The binder covers three neighbouring features of a putative restriction endonuclease domain-containing protein from Streptomycetaceae: an N-terminal helix, an exposed strand edge and a loop. All structures and binding effects here are computational predictions, not experimental measurements.

Target: MTAIDDRMTGIFENLEVPEGVKAELIRGEIVMMAGPDMVRNLIVSAIQHQTPYARWRALQTQDLIISGEASEPQPDLVVFERGVVPEAGRLLSASAVTLVVEVVSKTSVHRDYRIKREMYAQGGIPAYLIVDPLKGVCVLLTDLTTDTPSGLPVYWSERTTKFGDPIRVDLLDITLDTSEFQTYS

Starting binder: MDDDFEMRIHEDENGGLMVVVPIPLDALSLETINEILAEAERRVKAELMDDDDDSEYWYAIKIRVSQ

Predicted structure:
Amino acid sequence: MTAIDDRMTGIFENLEVPEGVKAELIRGEIVMMAGPDMVRNLIVSAIQHQTPYARWRALQTQDLIISGEASEPQPDLVVFERGVVPEAGRLLSASAVTLVVEVVSKTSVHRDYRIKREMYAQGGIPAYLIVDPLKGVCVLLTDLTTDTPSGLPVYWSERTTKFGDPIRVDLLDITLDTSEFQTYS
Amino acid sequence: MDDDFEMRIHEDENGGLMVVVPIPLDALSLETINEILAEAERRVKAELMDDDDDSEYWYAIKIRVSQ
């Protein structure tokens, strides 16, 4: 199992990904999907511009590595403290990340709400924001705990807000304005 | 050699197309995966061609090792 995951990881890291396509390694599986659209881009841009530049780096197209999960996701936005000095190269360790944001698409509902929720928690990422333009809601997941039957980390706190309502993100010390978030209709 | 892998195409719960391609361990290579991805993308885009809206943006291709 671990040796198979290592081979799949190696293949993934050498893939030729077509223009306009996004590829991720998720728990030893290669997932390739259509690239971002305008609804997703506007949401990510709005969050990025509301993230205080003096304290945080907020990056699109930043690949993560989640140790022990055979996973190299590319979240729609990755936020980490400006004092973090990342290694050169493609991958940022999930352990350095404060917040990830995923914008839900029609093919990513299960992946974002279930698989990535578990994967990011197991990576030790303190906050996970799911922005869902299909339903017009945001789900903010926080408060990692290992007080679980398996001992694996999970997000203990879950707050759902509608598009248009502000979201308090305590870890960033901001209140996120969502009035510009559009839905798919 | 005929390396036609089973491509399982289905509509997910929200109307997007999912293509799942299980690959046996003994066929696992960069070349094989690149070929599978290219063929899967071709098939899913052909499936989407008769759609008049944004649905060509709603696909995902998933490759996993079988067994």
């Amino acid at each position: 199992m671990t040796a198979i995951d290592d081979r799949m990881t190696g293949i993934f890291e050498n893939l030729e990904v077509p223009e306009g396509v996004k590829a991720e390694l998720i728990r030893g599986e290669i997932v390739m999907m259509a690239g971002p659209d305008m609804v997703r881009n506007l949401i990510v841009s709005a969050i990025q511009h509301q993230t205080p530049y003096a304290r945080w780096r907020a990056l699109q197209t930043q690949d993560l590595i989640i140790s022990g999960e055979a996973s190299e996701p590319q979240p729609d936005l990755v936020v980490f403290e400006r004092g973090v000095v990342p290694e050169a190269g493609r991958l940022l360790s999930a352990s350095a990340v404060t917040l990830v944001v995923e914008v839900v698409s029609k093919t990513s509902v299960h992946r974002d709400y279930r698989i990535k929720r578990e994967m990011y928690a197991q990576g030790g990422i303190p906050a996970y924001l799911i922005v869902d333009p299909l339903k017009g809601v945001c789900v903010l997941l926080t408060d990692l705990t290992t007080d679980t039957p398996s001992g694996l980390p999970v997000y203990w706190s879950e707050r759902t807000t509608k598009f248009g309502d502000p979201i308090r993100v305590d870890l960033l010390d901001i209140t996120l304005d969502t009035s510009e978030f559009q839905t798919y209709s | 050699m005929d390396d036609d892998f089973e491509m399982r195409i289905h509509e997910d719960e929200n109307g997007g197309l999912m293509v799942v391609v299980p690959i046996p361990l003994d066929a696992l290579s960069l070349e094989t995966i690149n070929e599978i991805l290219a063929e899967a993308e071709r098939r899913v885009k052909a499936e989407l061609m008769d759609d008049d809206d944004d649905s060509e943006y709603w696909y995902a291709i998933k490759i996993r090792v079988s067994q």

Binder L25, L28, L30, I33 and L37 lie along the target's largely helical stretch from I4 to L15. The binder's third strand pairs with the target's edge, I61 and I63 making backbone hydrogen bonds to target M32 and I30. Binder N14, M18, W58 and A60 meet the target's S105–T107 loop.

## Round 1

If we introduce E13Y+L37M+I63V, the prediction is looser binding. Binder position 13 has no steady contact either way, and V63 keeps its strand pairing. M37 loses target L15, and binder Y59 loses target M33, so thinner hydrophobic packing may be responsible.

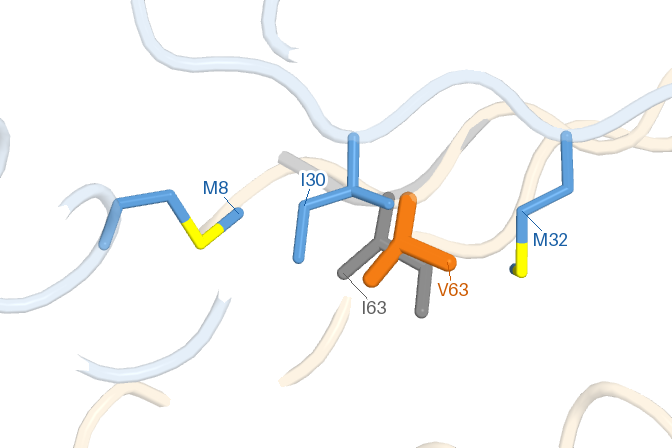
I63V beside target M8, I30 and M32, with the old side chain gray, the new one orange and target residues blue. In every panel, a dashed line is a polar contact in that particular model; the text follows the consensus of the predictions, so the two can differ.

## Round 2

M18F+A60V+I63A may leave the binder about as potent as the running best, still the starting design. Binder F18 and V60 rest on target T107 like their predecessors, and A63 still pairs with target I30, a backbone bond that needs no large side chain. The substitutions are not kept.

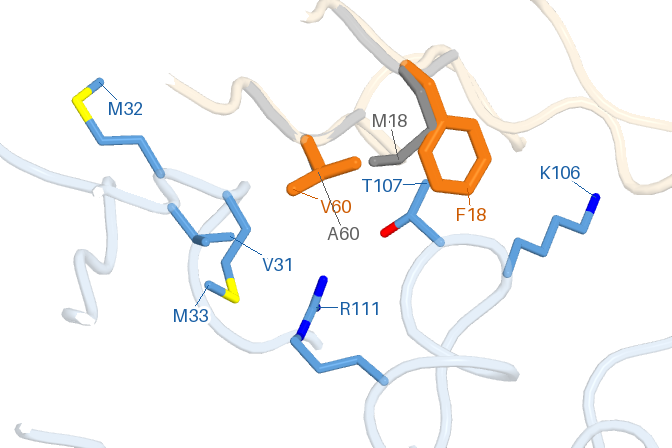
A60V and M18F near target M33, K106 and T107.

## Round 3

Against the running best, E41R+Y59W raises predicted affinity. In the binder's helix, E41 only grazed the target, whereas R41 lies against target P18 and M32. On the third strand, W59 keeps tyrosine's contacts with target M33 and A34, adds V21 and M32, and gains a backbone hydrogen bond to A34. The broad indole and arginine's long aliphatic stem plausibly cover this hydrophobic patch together. Both are carried forward.

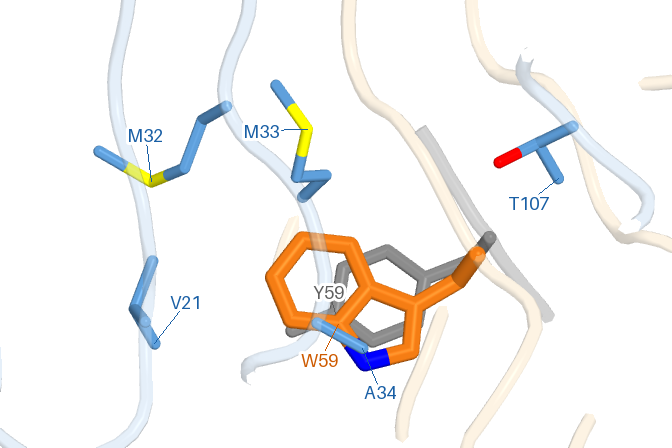
Y59W among target V21, M32, M33 and A34.

## Round 4

Probably, L30V+I33L+A60K leaves the binder binding much less tightly. No reliable complex emerges, so the new contacts are unknown. Binder L30 and I33 lay against the target's helix, and A60 against target T107. A long, charged lysine may not fit there, though the helix substitutions could also be responsible.

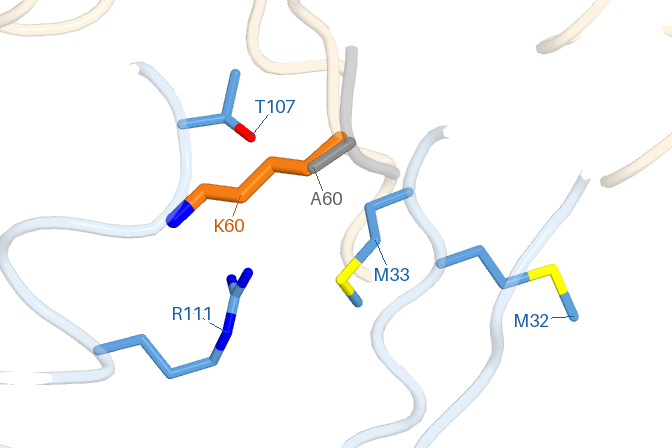
A60K near target M33, T107 and R111.

## Round 5

The modelled interaction between the target and the S29I+L30F+V65A variant suffers badly. Binder position 29 stays peripheral, and F30 retains target N14 and L15. A65, however, largely gives up valine's packing on target I4 and M8, perhaps unfastening the strand's end. Farther away, binder M18 leaves target T107 and W59 loses its hydrogen bond.

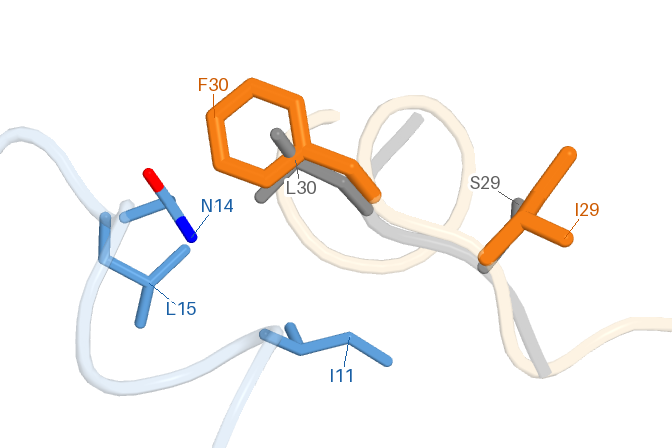
L30F and S29I beside target I11, N14 and L15.

## Round 6

As I read the prediction, L28Y+W59M+I63G is a large loss for binding. The variant cannot be placed with confidence. It replaces the binder's leucine against the target helix and its indole over the hydrophobic patch, while glycine probably loosens the pairing strand.

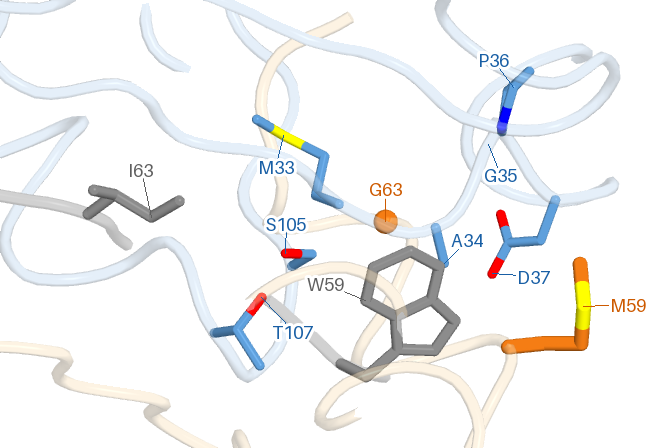
W59M and I63G laid onto the earlier design's pose, with target M33, A34 and T107.

## Round 7

With L25W+R41F+W59L, we should expect much looser binding. Binder W25 spreads over target A3, I4 and R7, and F41 trades target P18 for V21. But L59 only skims the patch tryptophan covered, and the A34 hydrogen bond disappears. Extra packing at the helix apparently cannot compensate.

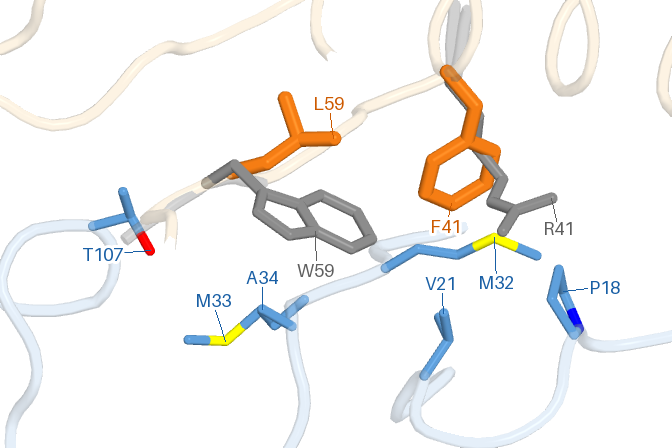
W59L and R41F near target P18, V21, M32 and A34.

## Round 8

L25V+L30I+K62R is predicted to leave potency about equal to that of the running best. Binder V25 still touches target I4, I30 shifts from target L15 to I11, and R62 forms a salt bridge with target E29. These conservative exchanges preserve each site's chemistry, and none is kept.

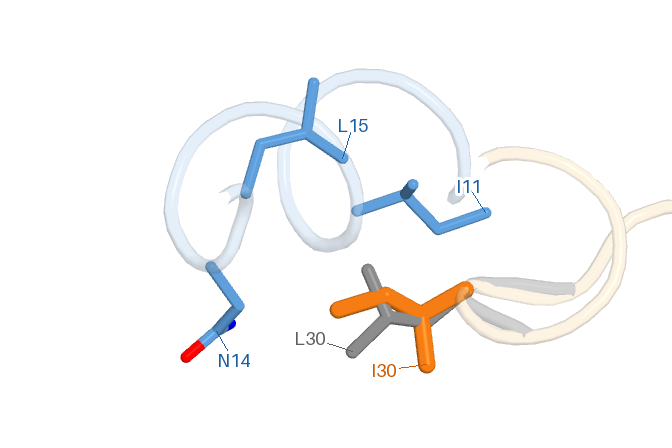
L30I against target I11, N14 and L15.

## Round 9

From the same baseline, G16E+I61S sharply lowers predicted affinity, with no dependable pose. Binder G16 sat just off target K106 and T107, where glutamate may lack room. Binder I61 paired with target M32, and serine, being small, polar and a weaker strand former, may undermine that pairing.

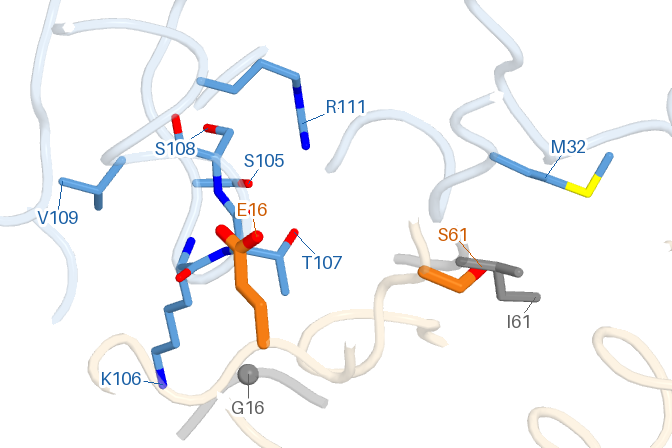
G16E and I61S laid onto the earlier design's pose, near target M32, K106 and T107.

## Round 10

L17H+L28V+R41Q probably leaves binding about as tight. Binder position 17 remains marginal. V28 loses target M8 and I11 but keeps its backbone hydrogen bond to R7, while Q41 retains only target M32. New contacts from binder I33 to target M8, and binder N34 to target E16, may compensate. The running best stands.

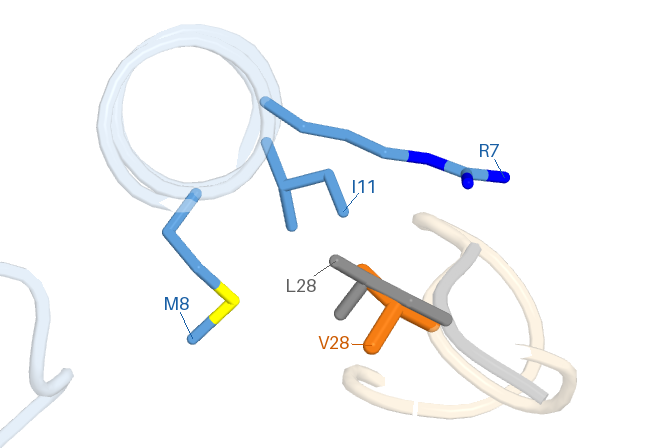
L28V beside target R7, M8 and I11.

## Round 11

The predicted interaction suffers with L17V+L28F. Binder V17, like leucine, hardly reaches the target. F28 packs against target M8 and I11 but loses R7, hydrogen bond included, and binder R41 slips off target P18. The bulkier ring may push the binder's loop out of position.

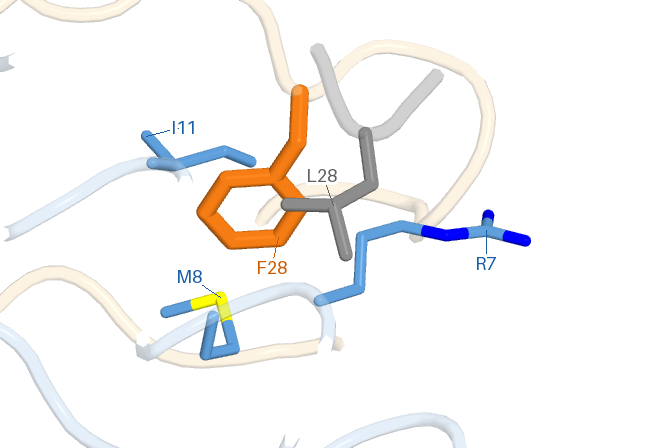
L28F beside target R7, M8 and I11.

## Round 12

By the modelling, R41K+I63L is a loss for binding. Binder L63 adds packing against target I30, but K41 leaves target M32 and only brushes P18. Since the glutamine variant kept M32 and held steady, that contact may matter more than positive charge.

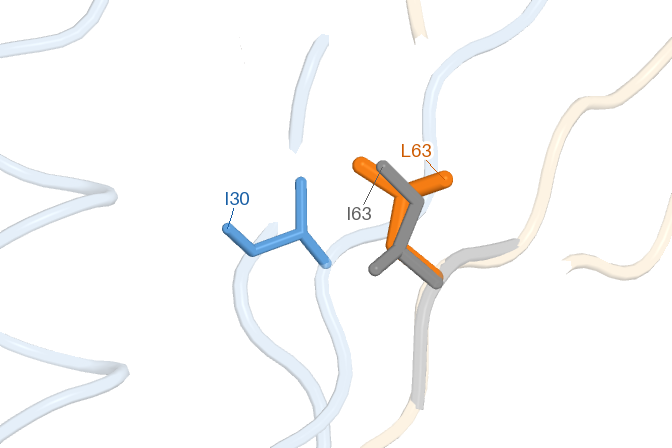
I63L next to target I30.

## Round 13

If we introduce D12N+N14Q+L25E, the model gives tighter binding. On the binder's first strand, N12 gains a hydrogen bond to the backbone of target K106; unlike aspartate, its amide can donate one. Binder Q14 gives up its own hydrogen bond to K106 but reaches target V109. Binder E25 still packs on target I4 and adds a salt bridge to R7. The credit cannot be divided, and all three join the running best.

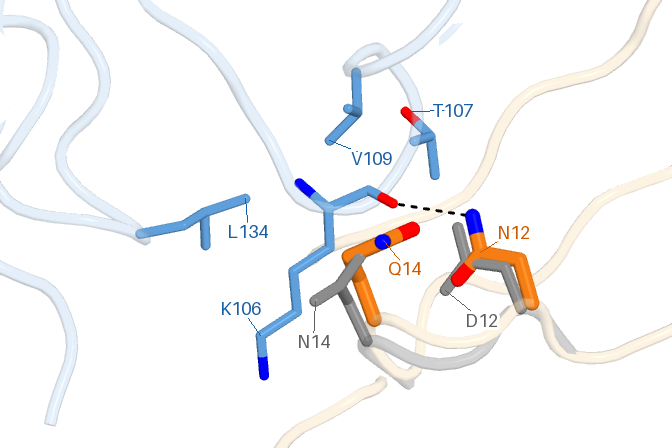
N14Q and D12N beside target K106, T107 and V109.

## Round 14

G16D+K62V is expected to make the binder far less potent than this new running best. Binder D16 presses against target K106, while V62 touches target E29 and V31 but cannot form lysine's salt bridge. The E25 salt bridge and the contacts with target V109 and I11 also vanish, suggesting a wider shift.

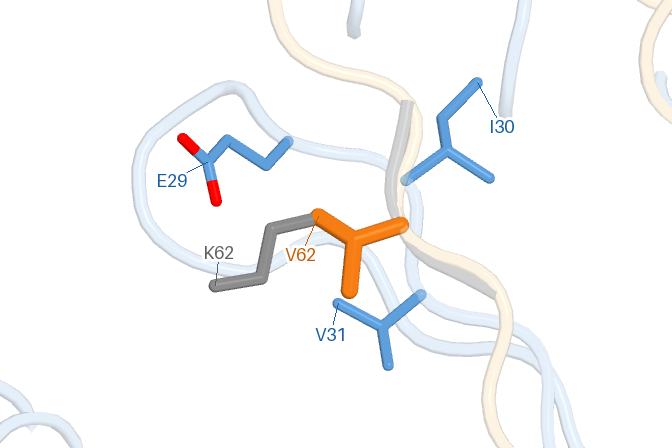
K62V over target E29, I30 and V31.

## Round 15

Relative to the running best, L28R+R41V+I63L greatly lowers computed affinity. Binder R28 keeps only target M8, V41 makes no steady contact, and L63's extra packing again brings no rescue. Placing arginine near target R7 may be repulsive, and binder E25 loses its salt bridge there.

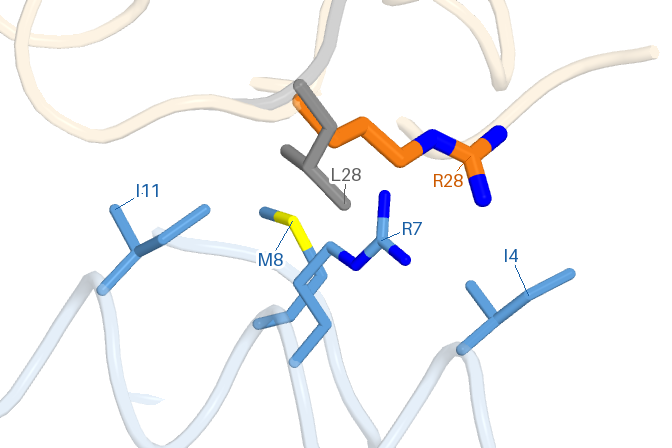
L28R near target I4, R7, M8 and I11.

## Round 16

Most likely, Q14N+N34Q+Y57E leaves binding about as tight. Binder positions 34 and 57 stay at the fringe, while N14 keeps target K106 and loses V109. That hints that reaching V109 was not the main gain in round 13. Nothing is carried forward.

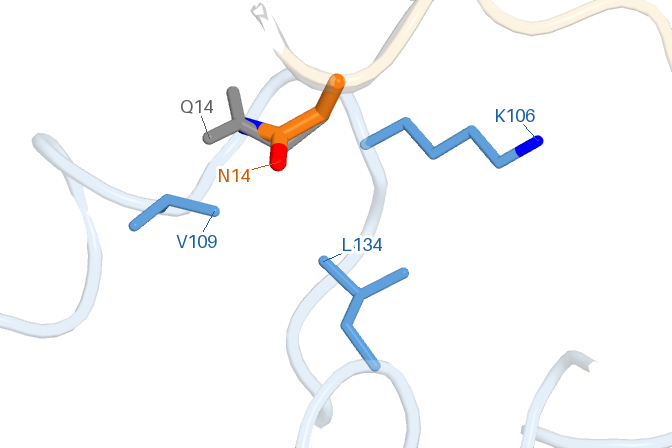
Q14N near target K106, V109 and L134.

## Round 17

The modelled interaction is essentially unaffected by G16A+L37F. Binder A16 settles against target K106 and T107, so a methyl group seems to fit. F37 keeps target M32 and swaps L15 for I30, perhaps an even hydrophobic trade. The running best is unchanged.

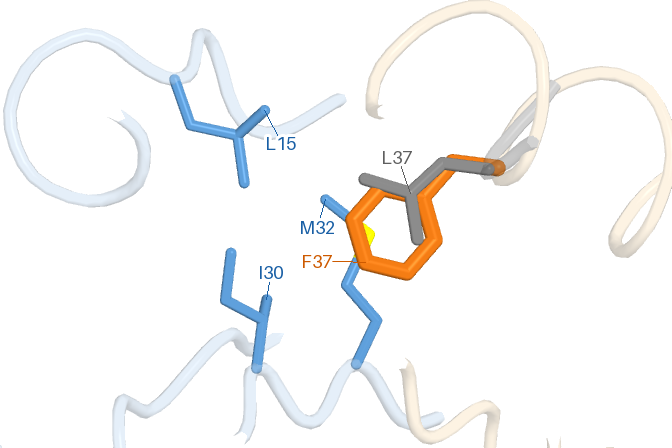
L37F among target L15, I30 and M32.

## Round 18

The way I see the prediction, L28W+W59Y is a loss for binding. Binder W28 gains target I4 but loses I11 and the hydrogen bond to R7. Y59 preserves the bond to target A34 yet no longer covers V21 or M32, suggesting that the indole's breadth matters too.

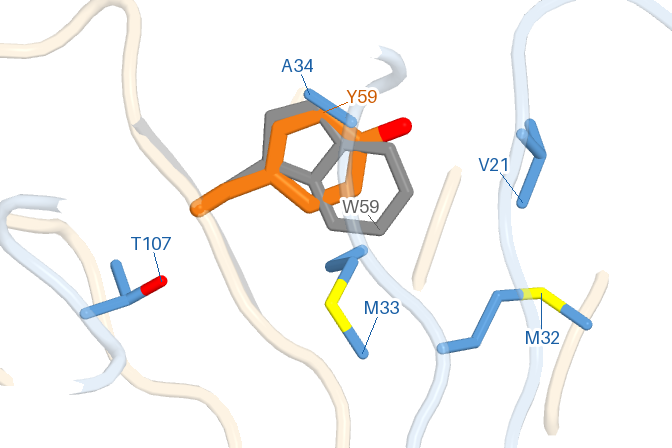
W59Y near target V21, M32, M33 and A34.

## What the target wants

The best design overall comes from round 13 and carries D12N+N14Q+L25E+E41R+Y59W. It is predicted to bind far better than the start, with a confidently modelled interface.

Final binder: MDDDFEMRIHENEQGGLMVVVPIPEDALSLETINEILAEARRRVKAELMDDDDDSEYWWAIKIRVSQ

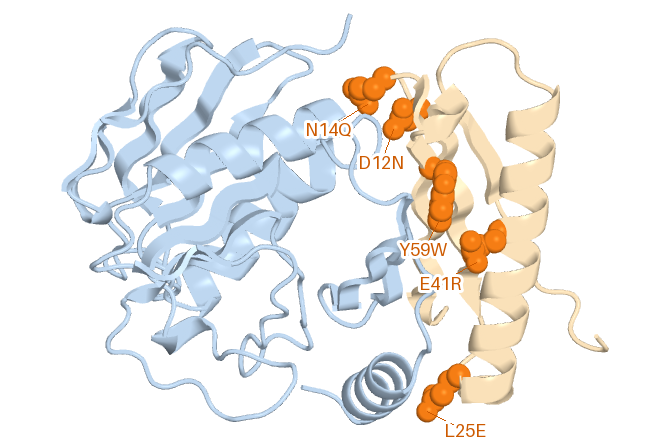
The final complex, target pale blue and binder pale orange, with side chains changed from the start as orange spheres.

Along the target's strand edge, the predictions favor backbone pairing through binder I61 and I63, tryptophan at 59, and a long side chain at 41, such as arginine, that reaches target M32. Basic residues at binder 62 and 64 complement target E29.

Against the target's helix, they favor aliphatic residues at binder 28, 30, 33 and 65, a hydrophobic one at 37, and glutamate at 25 facing target R7. At the target's loop, they favor asparagine at binder 12, glycine or alanine at 16, and a small residue at 60, with W58 retained though untested.

Every substitution came in combination, so the warnings are inferences. The predictions argue against aromatics or arginine at binder 28, acids at 16, lysine at 60, anything smaller than tryptophan at 59, and serine at 61 or glycine at 63 in the pairing strand.